Antibody substitutions against a DUF7079 domain-containing protein

The target is a DUF7079 domain-containing protein from Enterobacterales, possibly one domain of it: MEDQLVYFDLCGALSDIFVDNEVDLKYISSIAKKFPVATVEEIFFEWVAPVCYTNLLTPAPSIWSGFDKKSLWIDICEYKSKKGFAAKCKHKMLVSILKIAYKKEWLSLKYEILQR

The starting antibody Fv, with its heavy and light chains each numbered sequentially: VH: QVQLVQSGAEVKKPGASVKVSCKASGYTSPVDFIHWVRQAPGQGLEWMGTINLNIGYINYAQKFQGRVSMTRDTSTSTVYMELSSLRYEDTAVYYCARLTLELDPDDPRELHILFRYWGQGTLVTVSS VL: QSVLTQPASVSGSPGQSITISCTGTSSFNIGDSLVSWYQQHPGKAPKLMIYEVSNRPSGVSSRFSGSKSGNTASLTISGLQAEDEADYYCFSFGDYSTWVFGGGTKLTVL

All structures here are modeled, and every verdict on binding is a prediction drawn from them, not a measurement.

1. What does heavy F33Y, in CDR-H1, do to the starting design? Result: It is computed to be strongly unfavorable. Heavy F33 rests against target I100, whereas the tyrosine design cannot be placed reliably on the target. The added hydroxyl may be too bulky or polar for this site. The starting sequence remains the working design.

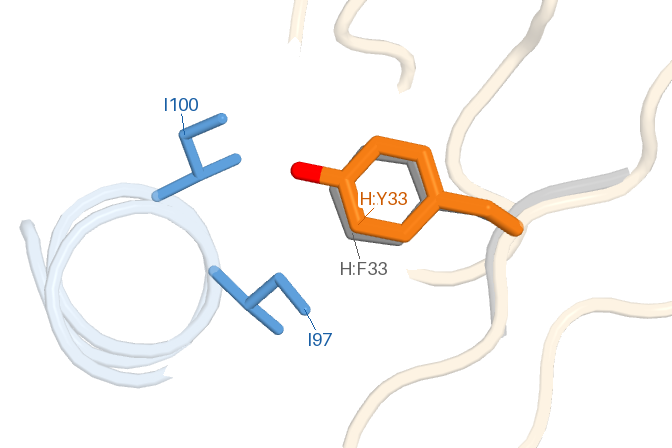
Heavy F33Y is overlaid on the earlier pose near target I97 and I100, with the old side chain gray, the new one orange and target residues blue. Here and below, any dashes link polar atoms that lie close in one sampled model; only those that persist from model to model count as bonds in the text.

2. How does heavy P30T + heavy Y57D + light L34D fare? Result: This design is expected to be a much weaker binder and is dropped. Originally heavy P30 meets target Y102, heavy Y57 meets target I100, and light L34 lies against target C89, K90 and M93. The new binding arrangement is uncertain. Putting charges at largely nonpolar contacts is plausibly costly, but no single substitution can be blamed.

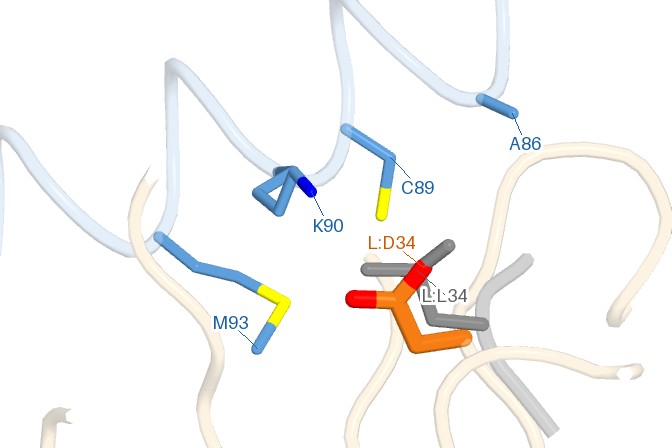
Light L34D is superimposed on the earlier pose beside target A86, C89, K90 and M93.

3. What happens with heavy P30K, in CDR-H1? Result: The substitution is computed to be favorable and enters the working design. Lysine keeps proline's contact with target Y102 and adds a salt bridge to target E105. Its hydrocarbon stem can lie against a ring while its positive tip reaches an acid, which probably explains the gain.

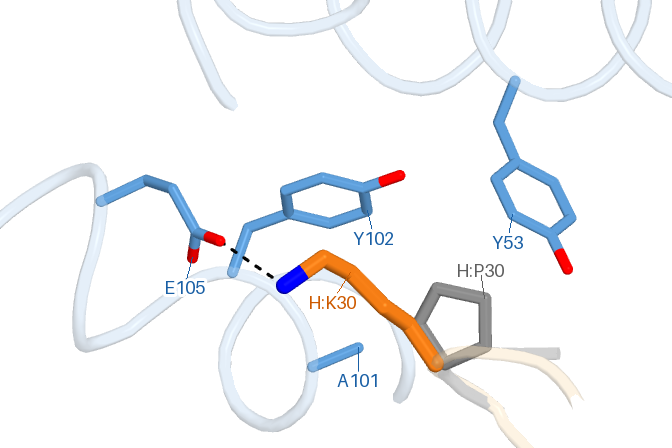
Heavy P30K is shown with target Y53, A101, Y102 and E105.

4. What is the effect of heavy F33P? Result: A far weaker binder is expected, so phenylalanine stays. Proline loses the contact with target I100, and heavy I113 lets go of target I97. New contacts from heavy K30 to target A101 and heavy L101 to target I97 do not compensate. Together with design 1, this suggests that the site needs phenylalanine's particular size and nonpolar surface.

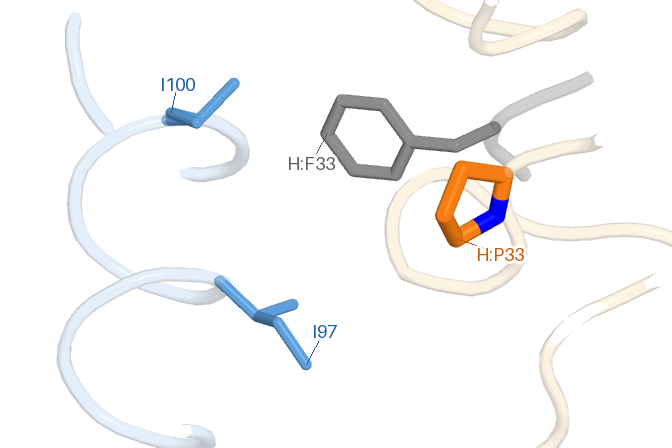
Heavy F33P appears beside target I97 and I100.

5. How does heavy L103T + heavy I113L, both in CDR-H3, compare? Result: The pair is computed to be unfavorable and is set aside. Threonine gives up heavy L103's contact with target L57. Leucine at heavy 113 keeps target M93 and I97 but loses L94, and heavy L111 loses its backbone hydrogen bond to target K90. The loop seems to fit less closely, though either substitution could be responsible.

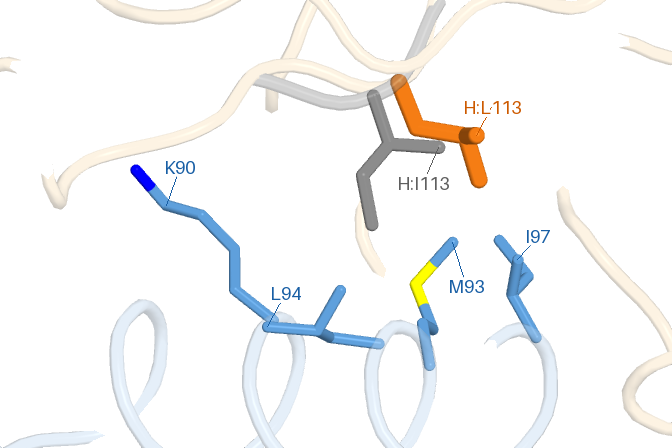
Heavy I113L is drawn with target K90, M93, L94 and I97.

6. What follows from light S33H + light Y96M, in CDR-L1 and CDR-L3? Result: This is expected to be a stronger binder and becomes the working design. Methionine keeps tyrosine's contacts with target S96 and I100, extends to M93 and I97, and hydrogen-bonds through its backbone to S96. Light W99 also gains target M93, and heavy L101 gains target I97. Light 33 only grazes the target before and after. Flexible methionine settling along the helix is the likelier cause, but it is not tested alone.

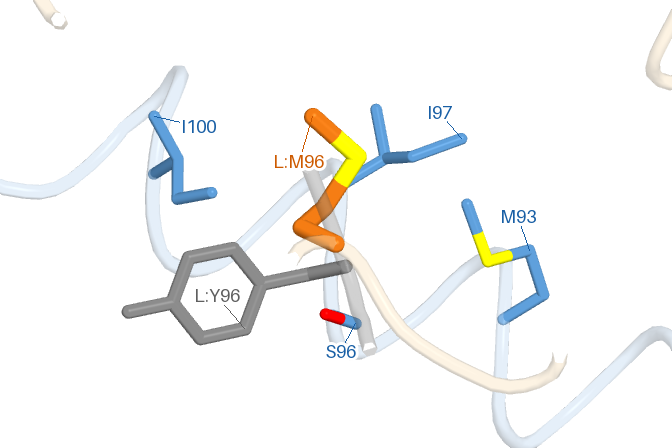
Light Y96M is shown against target M93, S96, I97 and I100.

7. Where does light V53D + light G94S + light W99F lead? Result: The combination is computed to be favorable, and all three are carried forward. Light 53, in CDR-L2, makes no lasting target contact as either residue. In CDR-L3, light 94 still brushes target K92 and M93, and phenylalanine keeps tryptophan's contact with M93. Heavy K30 gains target A101 and heavy I113 gains target K90, hinting at an indirect adjustment. The substituted residues' own contacts do not explain the gain.

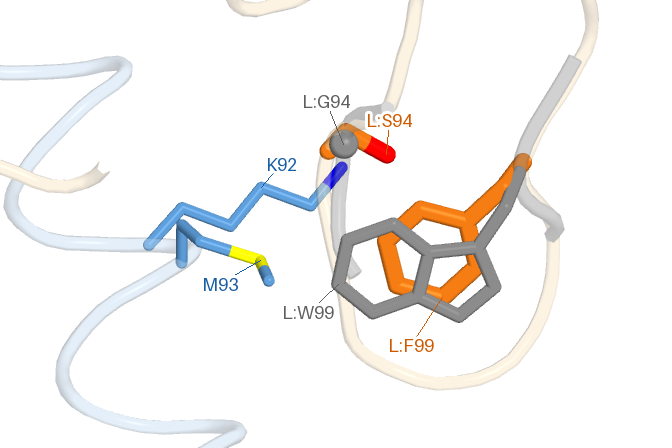
Light G94S and light W99F appear with target K92 and M93.

8. What does heavy R109K do in CDR-H3? Result: It is computed to be roughly neutral, and arginine is retained. Arginine forms salt bridges with target D75 and E78. Lysine keeps the one to D75, loses E78 and adds a hydrogen bond to target N55. Either positive side chain appears to suit this acidic patch.

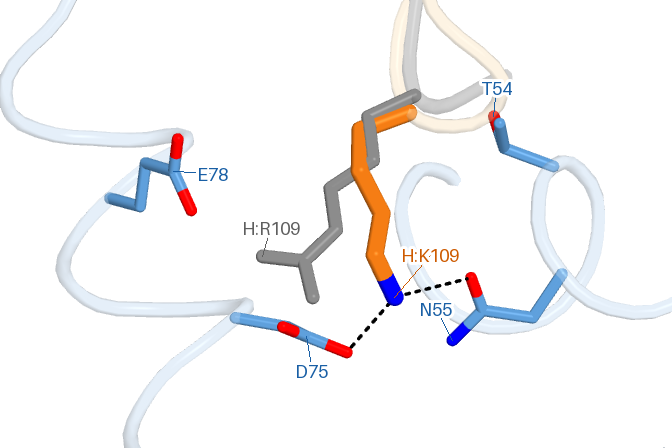
Heavy R109K is drawn among target T54, N55, D75 and E78.

9. And heavy R109K + light S94G? Result: Binding is expected to stay about the same, so the working design stands. Lysine again pairs with target D75 but not E78, this time without the bond to N55. Glycine skims target K92 and M93 just as serine does, suggesting that light G94S contributes little to design 7.

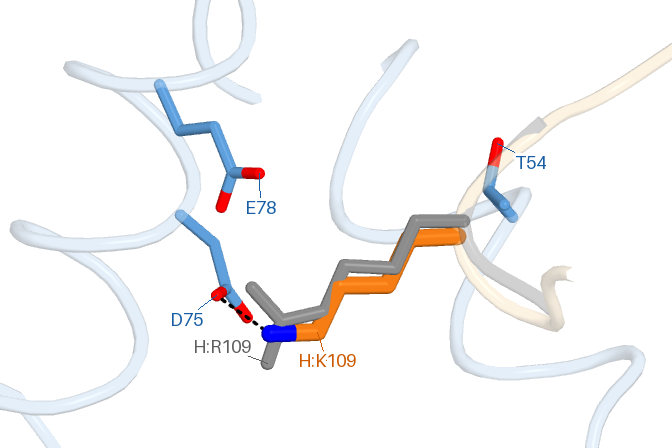
Heavy R109K is shown near target T54, D75 and E78.

10. How does heavy V31D + heavy Y57L, in CDR-H1 and CDR-H2, perform? Result: A weaker binder is expected, and neither is kept. Aspartate retains valine's contact with target Y53 and adds a hydrogen bond to it, but loses target I97. Leucine at heavy 57 loses target I100. Other contacts shift both ways: heavy I58 picks up target I100, for example, while light L34 releases target M93. Lost nonpolar contact may outweigh the new bond, though the two substitutions are not separated.

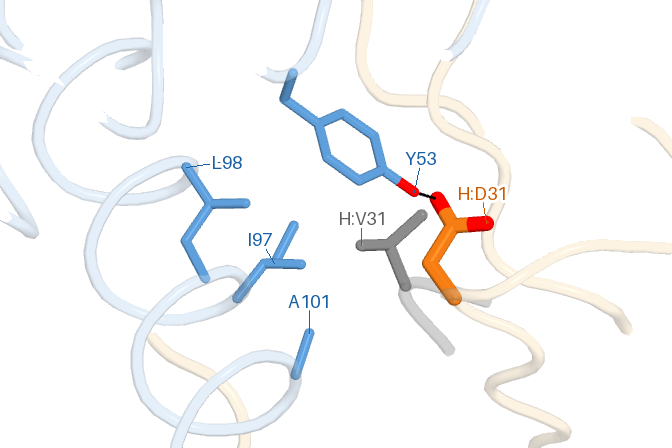
Heavy V31D appears with target Y53, I97, L98 and A101.

11. What comes of light T98I, in CDR-L3? Result: The computed effect is about neutral, and threonine stays. Neither side chain holds onto the target, so the extra hydrophobic surface presumably has nothing to cover there. Heavy I113 loses its contact with target K90 at no evident cost.

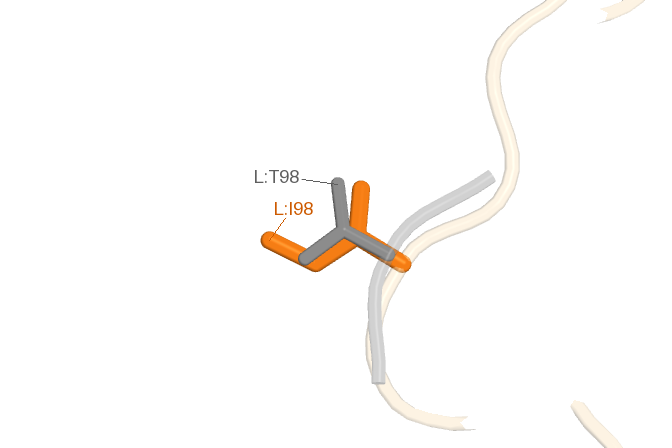
Light T98I is shown with no target residue near enough to draw.

12. What about heavy V31D + light L34P + light S97T? Result: The set is computed to be highly unfavorable and is discarded. Aspartate again bonds to target Y53 and loses I97. Proline at light 34 keeps target C89 but loses K90 and M93, while light M96 loses its hydrogen bond and packing with target S96. Light 97 stays out of contact. Both chains give up nonpolar contacts, which may account for the size of the drop.

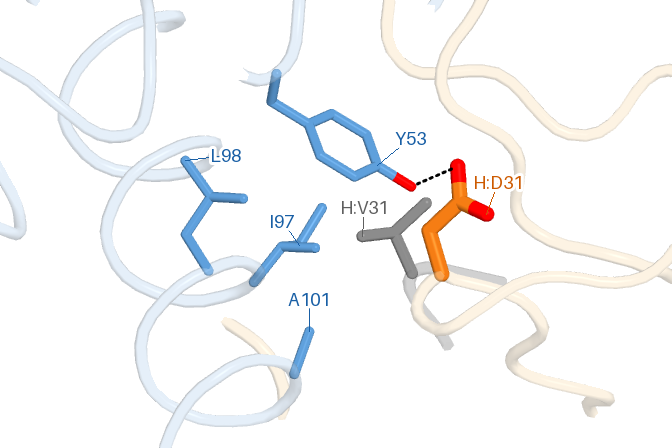
Heavy V31D is drawn beside target Y53, I97, L98 and A101.

13. What does light L34P do alone? Result: This design is expected to be a weaker binder, so leucine remains. Proline again keeps only target C89, and light M96 again separates from target S96. Leucine's reach to target K90 and M93 therefore seems to matter. The loss is smaller than in design 12, implying an added cost there, more plausibly from heavy V31D than from light S97T.

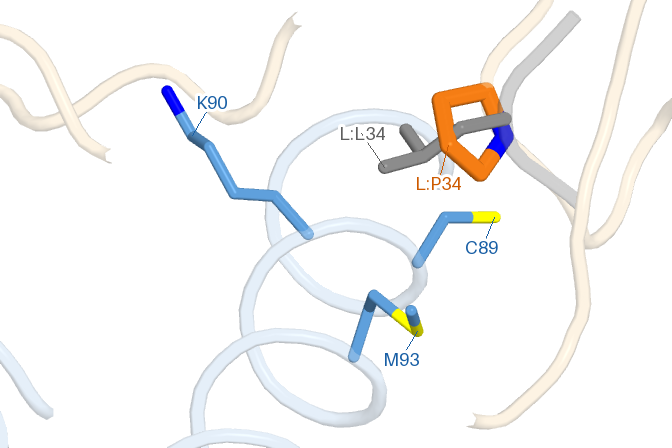
Light L34P is shown against target C89, K90 and M93.

14. How does heavy I55N, in CDR-H2, fare? Result: Little change in binding is expected, and isoleucine is kept. Asparagine replaces nonpolar contact with target I100 by a hydrogen bond to that residue's backbone. Heavy L99 gains target I97 while heavy K30 loses packing with target A101. The exchanges appear to balance.

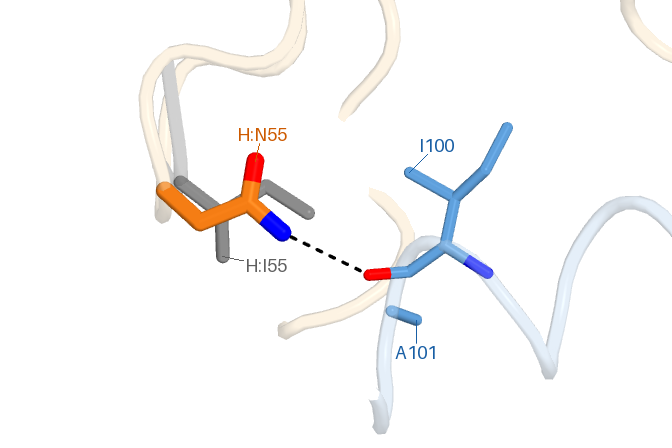
Heavy I55N appears beside target I100 and A101.

15. What is the outcome of heavy I55T + heavy I113Y? Result: The pair is computed to be markedly unfavorable and is not adopted. Threonine only brushes target I100 and A101. Tyrosine keeps isoleucine's contacts with target K90, M93, L94 and I97 and adds a hydrogen bond to the K90 backbone. Yet in CDR-H3, heavy L101, L103 and L111 lose target I97, L57 and L94, respectively, although CDR-H1 gains contacts. The larger ring may displace its neighbors, but threonine could share the blame.

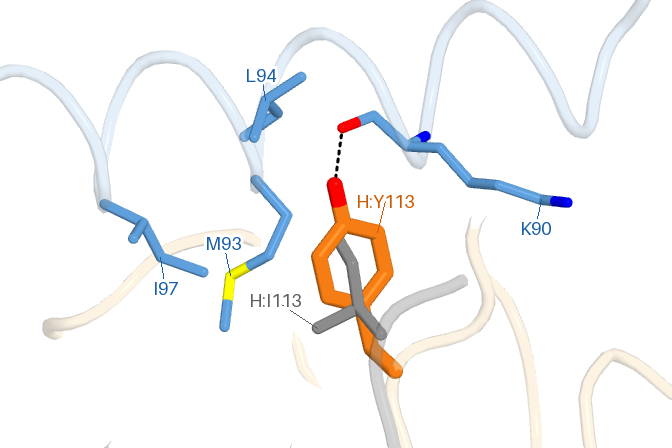
Heavy I113Y is drawn with target K90, M93, L94 and I97.

16. What does heavy I55N + light S94G give? Result: It is computed to be essentially neutral, leaving the working design unchanged. Asparagine again trades packing for a bond to the backbone of target I100, and heavy K30 loses packing with target A101. Glycine, like serine, grazes target K92 and M93. Both positions seem tolerant of these alternatives.

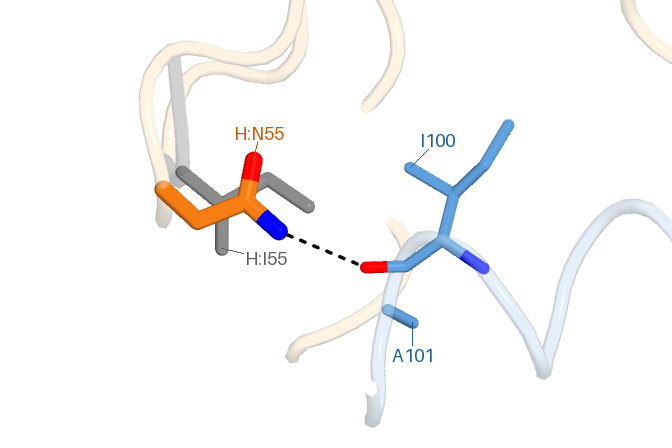
Heavy I55N is shown next to target I100 and A101.

The best overall is design 7, expected to be a much stronger binder than the start, with a confidently modeled interface. It carries heavy P30K and light S33H + V53D + G94S + Y96M + W99F.

Its sequences are: VH: QVQLVQSGAEVKKPGASVKVSCKASGYTSKVDFIHWVRQAPGQGLEWMGTINLNIGYINYAQKFQGRVSMTRDTSTSTVYMELSSLRYEDTAVYYCARLTLELDPDDPRELHILFRYWGQGTLVTVSS VL: QSVLTQPASVSGSPGQSITISCTGTSSFNIGDHLVSWYQQHPGKAPKLMIYEDSNRPSGVSSRFSGSKSGNTASLTISGLQAEDEADYYCFSFSDMSTFVFGGGTKLTVL

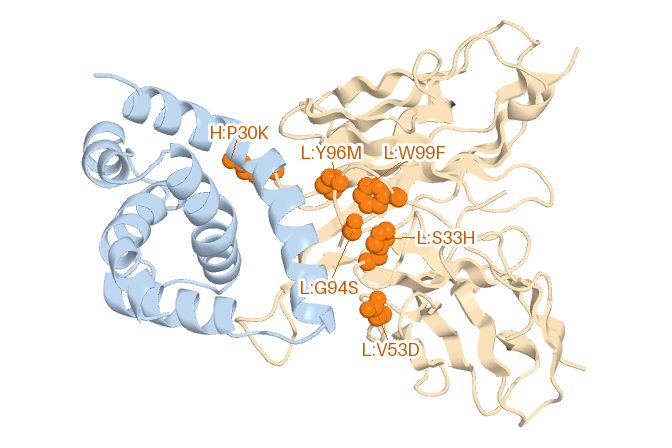
The whole final complex shows the target in pale blue, the binder in pale orange and the side chains that differ from the start as orange spheres.

The predictions favor well-fitted nonpolar side chains over the target's helical surface of M93, L94, I97 and I100. The best-supported choices are phenylalanine at heavy 33 and leucine at light 34. Evidence from combined substitutions also favors methionine at light 96, isoleucine at heavy 113, valine at heavy 31, tyrosine at heavy 57 and leucine at heavy 103, which reaches target L57.

Around that surface, the predictions favor complementary charges: lysine at heavy 30 for target E105, and arginine or lysine at heavy 109 for target D75. Heavy E110 and light E52 pair with target K90, and light D32 with target K92, though none of these is varied. Heavy 55 accepts isoleucine or asparagine, light 94 serine or glycine, and light 98 threonine or isoleucine.

The predictions disfavor tyrosine or proline at heavy 33 and proline at light 34. Designs that put aspartate on nonpolar contacts or tyrosine at heavy 113 also do poorly, always alongside other substitutions. On this target, a new hydrogen bond seems a poor trade when the surrounding hydrophobic fit is lost.